Client: What is the target, and where is the site?

Consultant: It is Phd_YefM, an antitoxin-family protein from Mycobacterium. The site consists mostly of beta strands, with aromatic, aliphatic and charged side chains. All structures and outcomes here come from structure prediction, and real binding may differ.

Client: The target sequence is: MEHTIGIGQLRGATCAYLRQVAAGESLYVKRRGRVVARIEAVPKGAPGGGTGQSVASPPHPVVVDLSHFRSHAGRYFDRVAAGESIVIVHQGGQLARISG

The starting nanobody is: DVQLVESGGGSVQAGGSLRLSCAASGKTYIIKIMGWFRQAPGKEREGVAAGNTGSGTTYYADSVKGRFTVSLDNAENTVYLQMNSLKPEDTALYYCAAMRFDTTFWSDRDYYQYWGQGTQVTVSS

In silico complex, binder last:
């Protein structure tokens, strides 16, 4: 299932939305009337560390803890708009990936 | 980035046909859906048809089903819109659009990041 939410909605209920993502839903984040990002479960085989074989590979995601992400969500979505991807972690587990 | 260039618009009598083309250039590998929107004077831009570049799935507005066919040429990064049995109500500025999300929200303009300049289609009675 797919859903569209605003950044304010995400910040207001971050854990609930990330539980929906963990259950297999995809979230699309709207900012100023445009969809700018997708939040999804972390793909199987995501990079866990530098292997040194990144030719033609996408950049490694920025890892951020849940608390820091919630407090600074706008800055992380600015970075997503600039081409970065984000992996949210909590208590050692990967919760979600955000990409543009 | 991505640039979209439409062609094939023009004038035709009701019942006629036109074929629109849209060529994408630049970082075309990021495009997941290419589609067509139209805007008649005084009306909002509406989704017409779209195609998924990976799966080949096509989508249509109810008002054009059975008359319009969207097709994709991934080798040429080009989307086509074959418009048959044209009606005066189809008169509009037609826009090619592309998005980087693989989503079922094909008709929501807010999901599309790249837009062409538009090509005019005029259908006279």
């Amino acid at each position: 299932m797919e859903h569209t939410i605003g950044i304010g909605q995400l910040r207001g209920a971050t854990c609930a939305y990330l539980r929906q993502v963990a259950a297999g839903e995809s979230l699309y984040v709207k900012r100023r009337g445009r969809v700018v990002a997708r939040i999804e479960a972390v793909p199987k085989g995501a990079p866990g560390g530098g292997t040194g074989q990144s030719v033609a590979s996408p950049p490694h995601p920025v890892v951020v803890d849940l608390s820091h992400f919630r407090s600074h969500a706008g800055r992380y979505f600015d970075r997503v708009a600039a081409g970065e991807s984000i992996v949210i972690v909590h208590q050692g587990g990967q919760l979600a990936r955000i990409s543009g | 980035d991505v640039q979209l260039v439409e062609s094939g618009g023009g004038s035709v009598q009701a019942g006629g046909s036109l074929r629109l083309s849209c060529a994408a250039s630049g970082k075309t590998y990021i495009i997941k859906i290419m589609g067509w929107f139209r805007q008649a004077p005084g009306k909002e831009r509406e989704g017409v048809a779209a195609g998924n570049t990976g799966s080949g799935t096509t989508y249509y507005a109810d008002s054009v089903k059975g008359r319009f066919t969207v097709s994709l040429d991934n080798a040429e990064n080009t989307v086509y819109l074959q418009m048959n049995s044209l009606k005066p109500e189809d008169t509009a500025l037609y826009y090619c659009a592309a998005m980087r999300f693989d989503t079922t929200f094909w008709s929501d303009r807010d999901y599309y990041q790249y837009w062409g300049q538009g090509t005019q289609v005029t259908v006279s009675s």

Consultant: Numbering runs sequentially along each chain, without an antibody scheme. Every mutation lies in the binder's CDR3 loop and is made on the best design so far.

Client: Binder Thr104 hydrogen-bonds to target Glu2, while Asp110 forms a salt bridge with target Lys30 and a backbone hydrogen bond with target Val35. Tighter or looser predicted binding after Thr104Asn/Asp110Tyr?

Consultant: Far looser, with no reliable bound arrangement. Tyrosine cannot form that salt bridge, which may contribute.

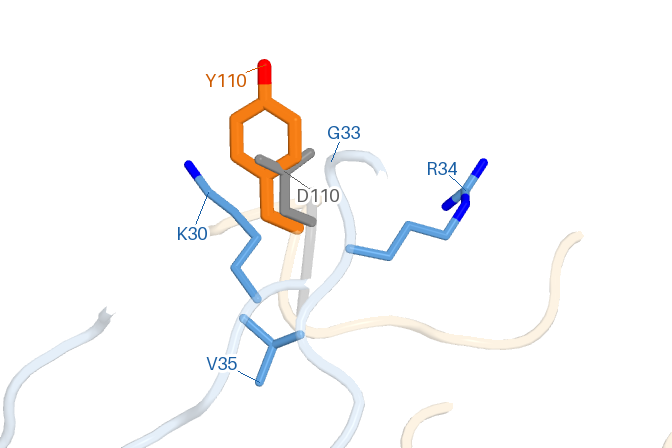
Asp110Tyr near target Lys30 and Val35, with the old side chain gray, the new one orange and target residues blue. Dashes in these pictures mark polar contacts in a single prediction; the text goes by what most predictions agree on, which may be fewer bonds.

Client: Binder Arg100 hydrogen-bonds to the backbone of target Val36, and Thr103 to target Glu2. Is Arg100Phe/Thr103Ser expected to be enhancing, neutral or detrimental?

Consultant: Strongly detrimental, and the binder's placement becomes uncertain. Phenylalanine lacks arginine's hydrogen-bond donors, and serine lacks a methyl that may help packing against target Tyr28.

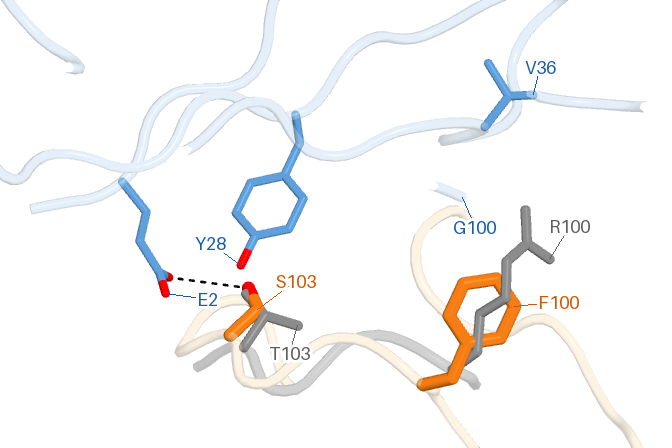
Arg100Phe/Thr103Ser with target Glu2, Tyr28, Val36 and Gly100.

Client: Binder Tyr111 hydrogen-bonds to target Thr4 and rests against Tyr28 and Val35; binder Gln113 grazes that valine. With Arg100 changing too, is Arg100Lys/Tyr111Phe/Gln113Leu a stronger or weaker binder?

Consultant: Stronger in the prediction, and it becomes the best design so far. Phe111 keeps the ring contacts, Leu113 lies against target Arg34, and Lys100 just brushes target Gly100. Hydrogen bonds from binder positions 100, 104 and 111 disappear, so nonpolar packing may compensate, though no single mutation can be credited.

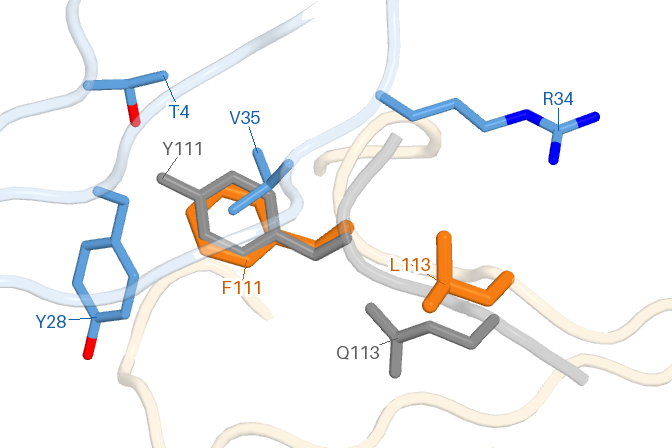
Tyr111Phe/Gln113Leu with target Thr4, Tyr28, Arg34 and Val35.

Client: Binder Asp102 lightly touches target Tyr28 and Arg38. Does Asp102Glu/Phe111Leu/Leu113Thr, which also replaces both new packing residues, gain or lose affinity?

Consultant: It loses much of its predicted affinity, and no dependable complex emerges. Smaller side chains at 111 and 113 probably cover the target less well.

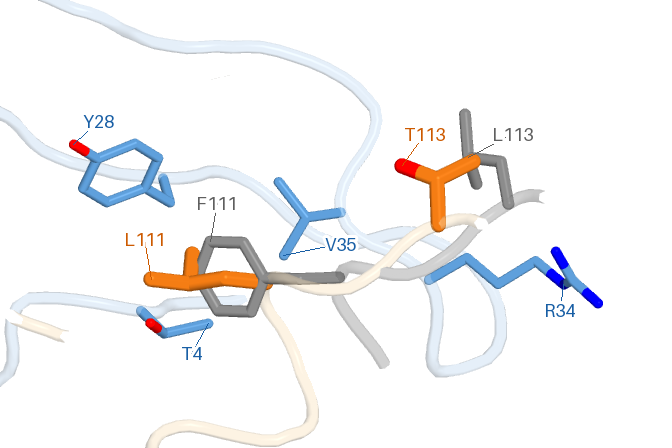
Phe111Leu/Leu113Thr beside target Tyr28, Arg34 and Val35.

Client: Asp102Glu/Asp110Glu/Leu113Ile lengthens two acids, including the partner of target Lys30, and reshapes the leucine on target Arg34. Does computed binding rise?

Consultant: No, it falls steeply, leaving no trustworthy pose. The charges are unchanged, so shape or reach may be responsible.

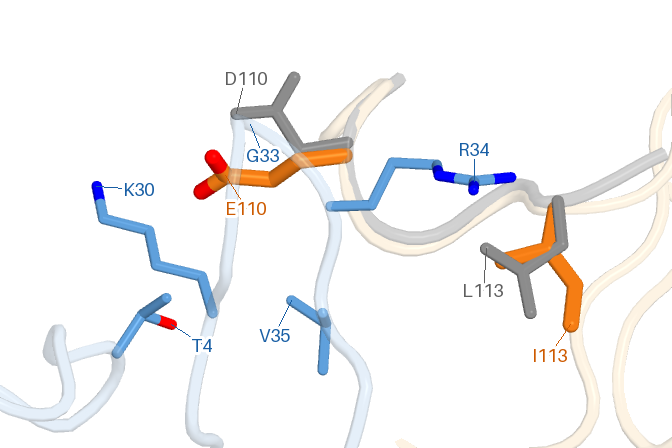
Asp110Glu/Leu113Ile with target Lys30, Arg34 and Val35.

Client: Binder Thr103 still bonds to target Glu2, and Asp110 to target Lys30. Tighter or looser after Thr103Val/Asp110Glu?

Consultant: Much looser, as modelled, without a settled placement. Valine resembles threonine but lacks its hydroxyl, a possible cost that cannot be separated from the longer acid.

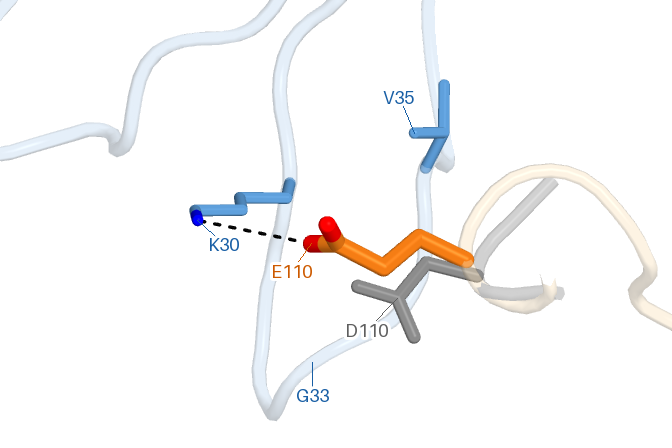
Asp110Glu beside target Lys30, Gly33 and Val35.

Client: Binder Phe101 nestles among target Tyr28, Val35, Ala37, Arg38 and Gly100. How would you classify Phe101Leu/Asp110Leu, which also replaces the salt-bridging aspartate?

Consultant: Highly detrimental to predicted affinity, with no credible docking. Losing both a broad ring and a charge pair is a plausible cause.

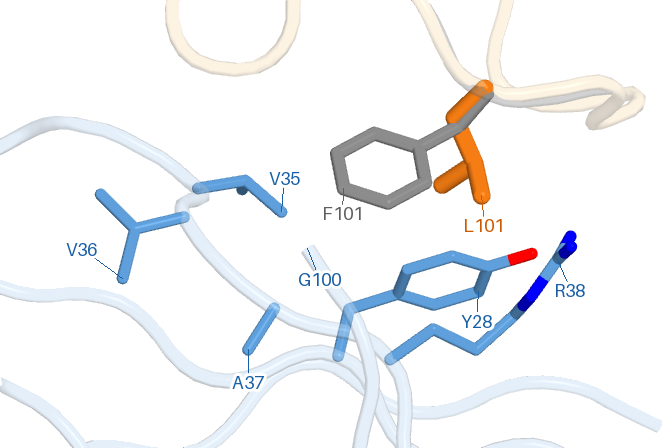
Phe101Leu laid onto the earlier design's pose, with target Tyr28, Val35, Ala37 and Arg38.

Client: Thr103Met/Asp110Asn/Leu113Ile changes the partners of target Glu2, Lys30 and Arg34. Stronger or weaker?

Consultant: Far weaker by prediction, and the interface is unresolved. Methionine has no hydroxyl and asparagine no charge, so two polar attachments may suffer together.

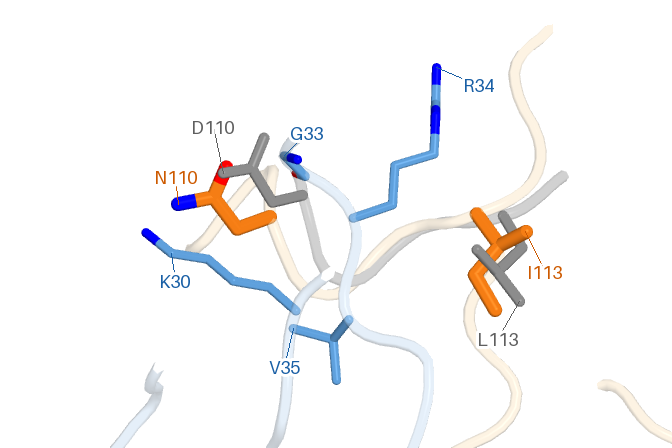
Asp110Asn/Leu113Ile near target Lys30, Arg34 and Val35.

Client: Binder Thr104 now only skims target Glu2, Phe105 leans on target Glu2 and Tyr28, and Asp110 pairs with target Lys30. Does Thr104Tyr/Phe105Arg/Asp110Glu gain or lose affinity?

Consultant: It loses predicted affinity. Tyr104 stays marginal, Arg105 hydrogen-bonds to target Thr4, and Glu110 keeps both the salt bridge and the backbone bond to target Val35. Glutamate can therefore fit here, and the cost may lie partly in the missing Phe105 ring.

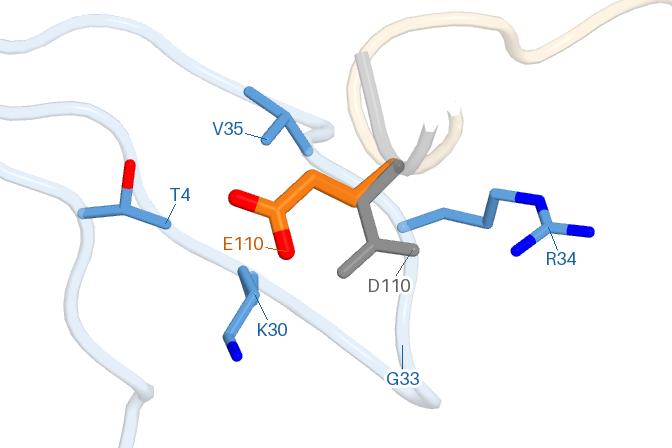
Asp110Glu with target Thr4, Lys30 and Val35.

Client: Binder Thr103 and Phe105 both meet target Glu2. Does modelled binding rise after Thr103Ile/Phe105Thr?

Consultant: No, it falls. Ile103 rests against Glu2, Thr105 takes over the hydrogen bond, and binder Phe111 gains contact with target Thr4. A pose thus survives without the hydroxyl at 103, but these contacts apparently do not replace the ring against target Tyr28.

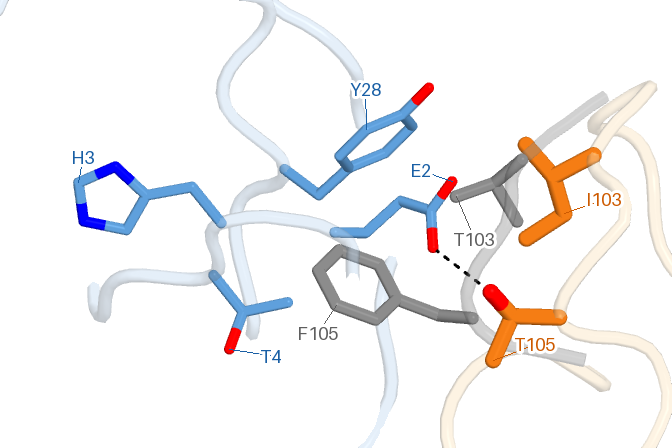
Thr103Ile/Phe105Thr with target Glu2, His3, Thr4 and Tyr28.

Client: Binder Lys100 hardly reaches the target, while Phe105 and Phe111 both touch target Tyr28. Tighter or looser after Lys100Met/Phe105Val/Phe111Ile?

Consultant: Far looser in the prediction, with no convincing complex. Short branched side chains probably cannot cover what the two rings do.

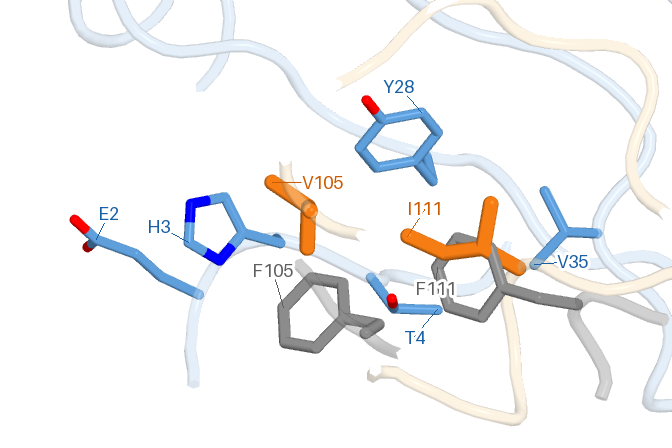
Phe105Val/Phe111Ile near target Glu2, Tyr28 and Val35.

Client: Phe101Ile/Phe105Pro replaces another pair of rings contacting target Tyr28. Enhancing, neutral or detrimental?

Consultant: Severely detrimental to expected affinity, and the binder has no clear position. Aromatic surface is lost, and proline may also distort the loop.

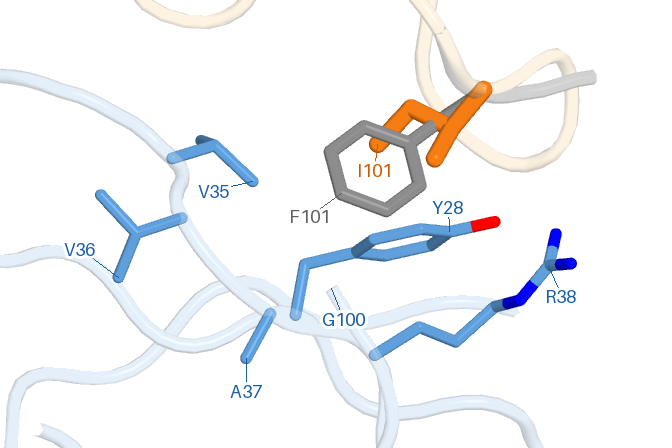
Phe101Ile laid onto the earlier design's pose, beside target Tyr28, Val35 and Arg38.

Client: Binder Lys100 and Thr104 only graze target Gly100 and Glu2, respectively. Is Lys100Ser/Thr104Val stronger or weaker?

Consultant: Weaker, as computed. Ser100 keeps the faint contact, and Val104 has no lasting one. Such small contact changes do not explain the result.

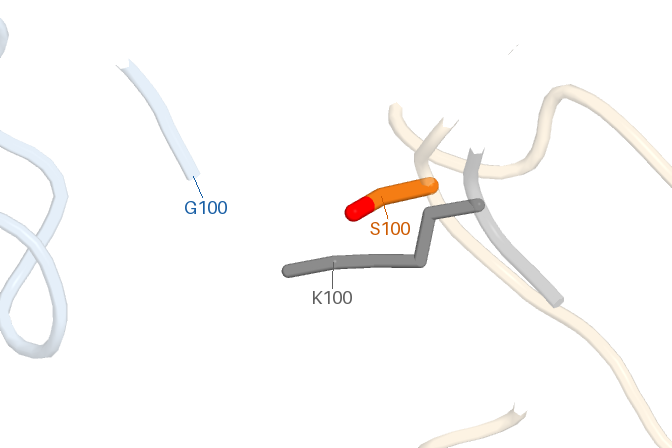
Binder Lys100Ser beside target Gly100.

Client: Lys100Ala/Asp102Ser alters that same lysine and the aspartate skimming target Tyr28 and Arg38. Does it gain or lose affinity?

Consultant: It loses predicted affinity, although Ser102 gains a backbone hydrogen bond to target Arg38 and Ala100 still brushes target Gly100. Again, the contacts offer no clear reason.

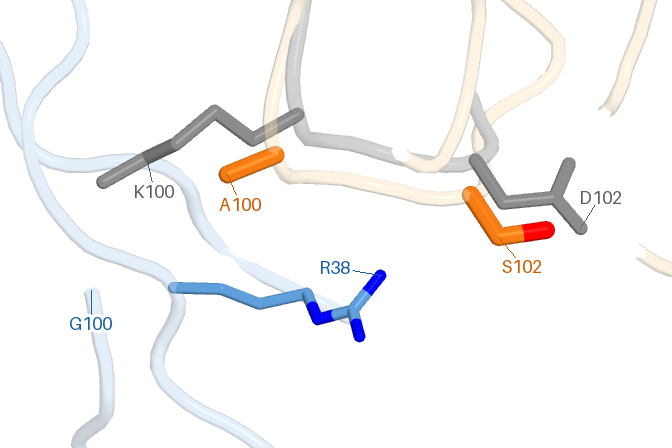
Lys100Ala/Asp102Ser with target Arg38 and Gly100.

Client: Binder Thr103 bonds to target Glu2, and Phe111 covers target Tyr28 and Val35. Does predicted binding rise after Thr103Val/Phe111Ser?

Consultant: No, it drops sharply, with no reliable pose. Small, polar serine probably leaves that nonpolar patch uncovered, though valine may contribute too.

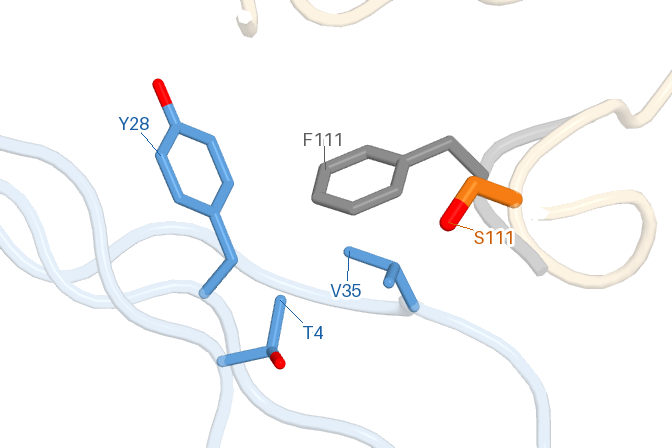
Phe111Ser near target Thr4, Tyr28 and Val35.

Client: Thr103Gly/Phe105Ile/Phe111Tyr changes two partners of target Glu2 and restores the original ring beside target Val35. Tighter or looser?

Consultant: Much looser by prediction, with the placement in doubt. Tyr111 fits in the starting design, so suspicion falls more on glycine's flexibility and the lost ring at 105.

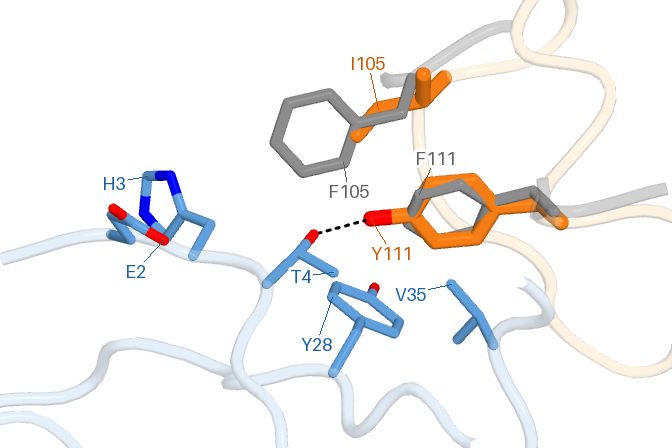
Phe105Ile/Phe111Tyr with target Glu2, Thr4, Tyr28 and Val35.

Client: Binder Phe101 occupies the patch around target Tyr28, Val35 and Arg38, whereas binder Arg109 has no consistent contact. Is Phe101Trp/Arg109Glu enhancing, neutral or detrimental?

Consultant: Enhancing for predicted affinity, and both mutations are kept. Trp101 meets the same target residues, and Glu109 just reaches target Arg34. Binder Thr103 regains packing against target Tyr28, and Thr104 its hydrogen bonds to target Glu2. The larger ring may fill the patch better, and the charge reversal may suit Arg34, but their effects cannot be separated.

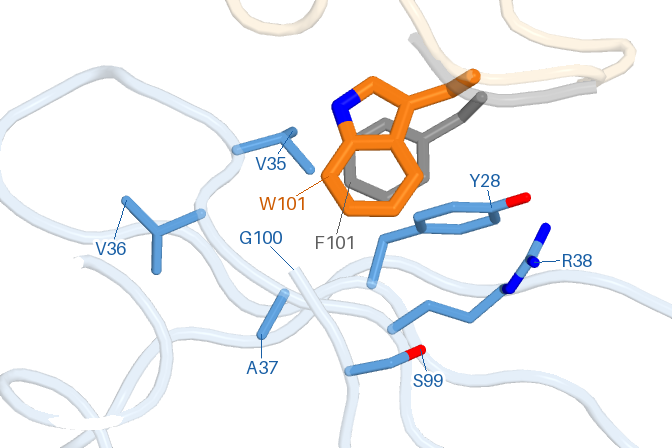
Phe101Trp among target Tyr28, Val35, Ala37, Arg38 and Gly100.

Client: Which design is best overall?

Consultant: The one carrying Arg100Lys/Phe101Trp/Arg109Glu/Tyr111Phe/Gln113Leu. It is predicted to bind far better than the start, with moderate confidence in its interface.

Its sequence is: DVQLVESGGGSVQAGGSLRLSCAASGKTYIIKIMGWFRQAPGKEREGVAAGNTGSGTTYYADSVKGRFTVSLDNAENTVYLQMNSLKPEDTALYYCAAMKWDTTFWSDEDFYLYWGQGTQVTVSS

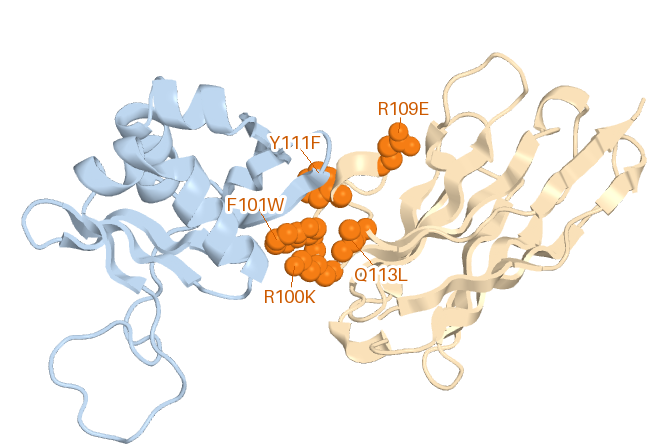
The final complex, with the target pale blue, the binder pale orange and side chains that differ from the start as orange spheres.

Client: What does this target want from a binder?

Consultant: The predictions favor aromatic side chains around target Tyr28: tryptophan at binder position 101 and phenylalanine at 105 and 111, with 101 and 111 also covering target Val35. Polar partners flank them. Binder Thr103 and Thr104 hydrogen-bond to target Glu2, binder Asp108 and Asp110 form salt bridges with target Lys30, and the backbone at 110 pairs with target Val35. Binder Lys100, Glu109 and Leu113 accompany the gains, though their individual value is unknown.

The predictions disfavor designs that trade those rings for nonaromatic residues or replace Thr103 or Asp110, even conservatively, and a new hydrogen bond need not bring an improvement. Because the mutations come in groups, these preferences are firmer for the combination than for any single position.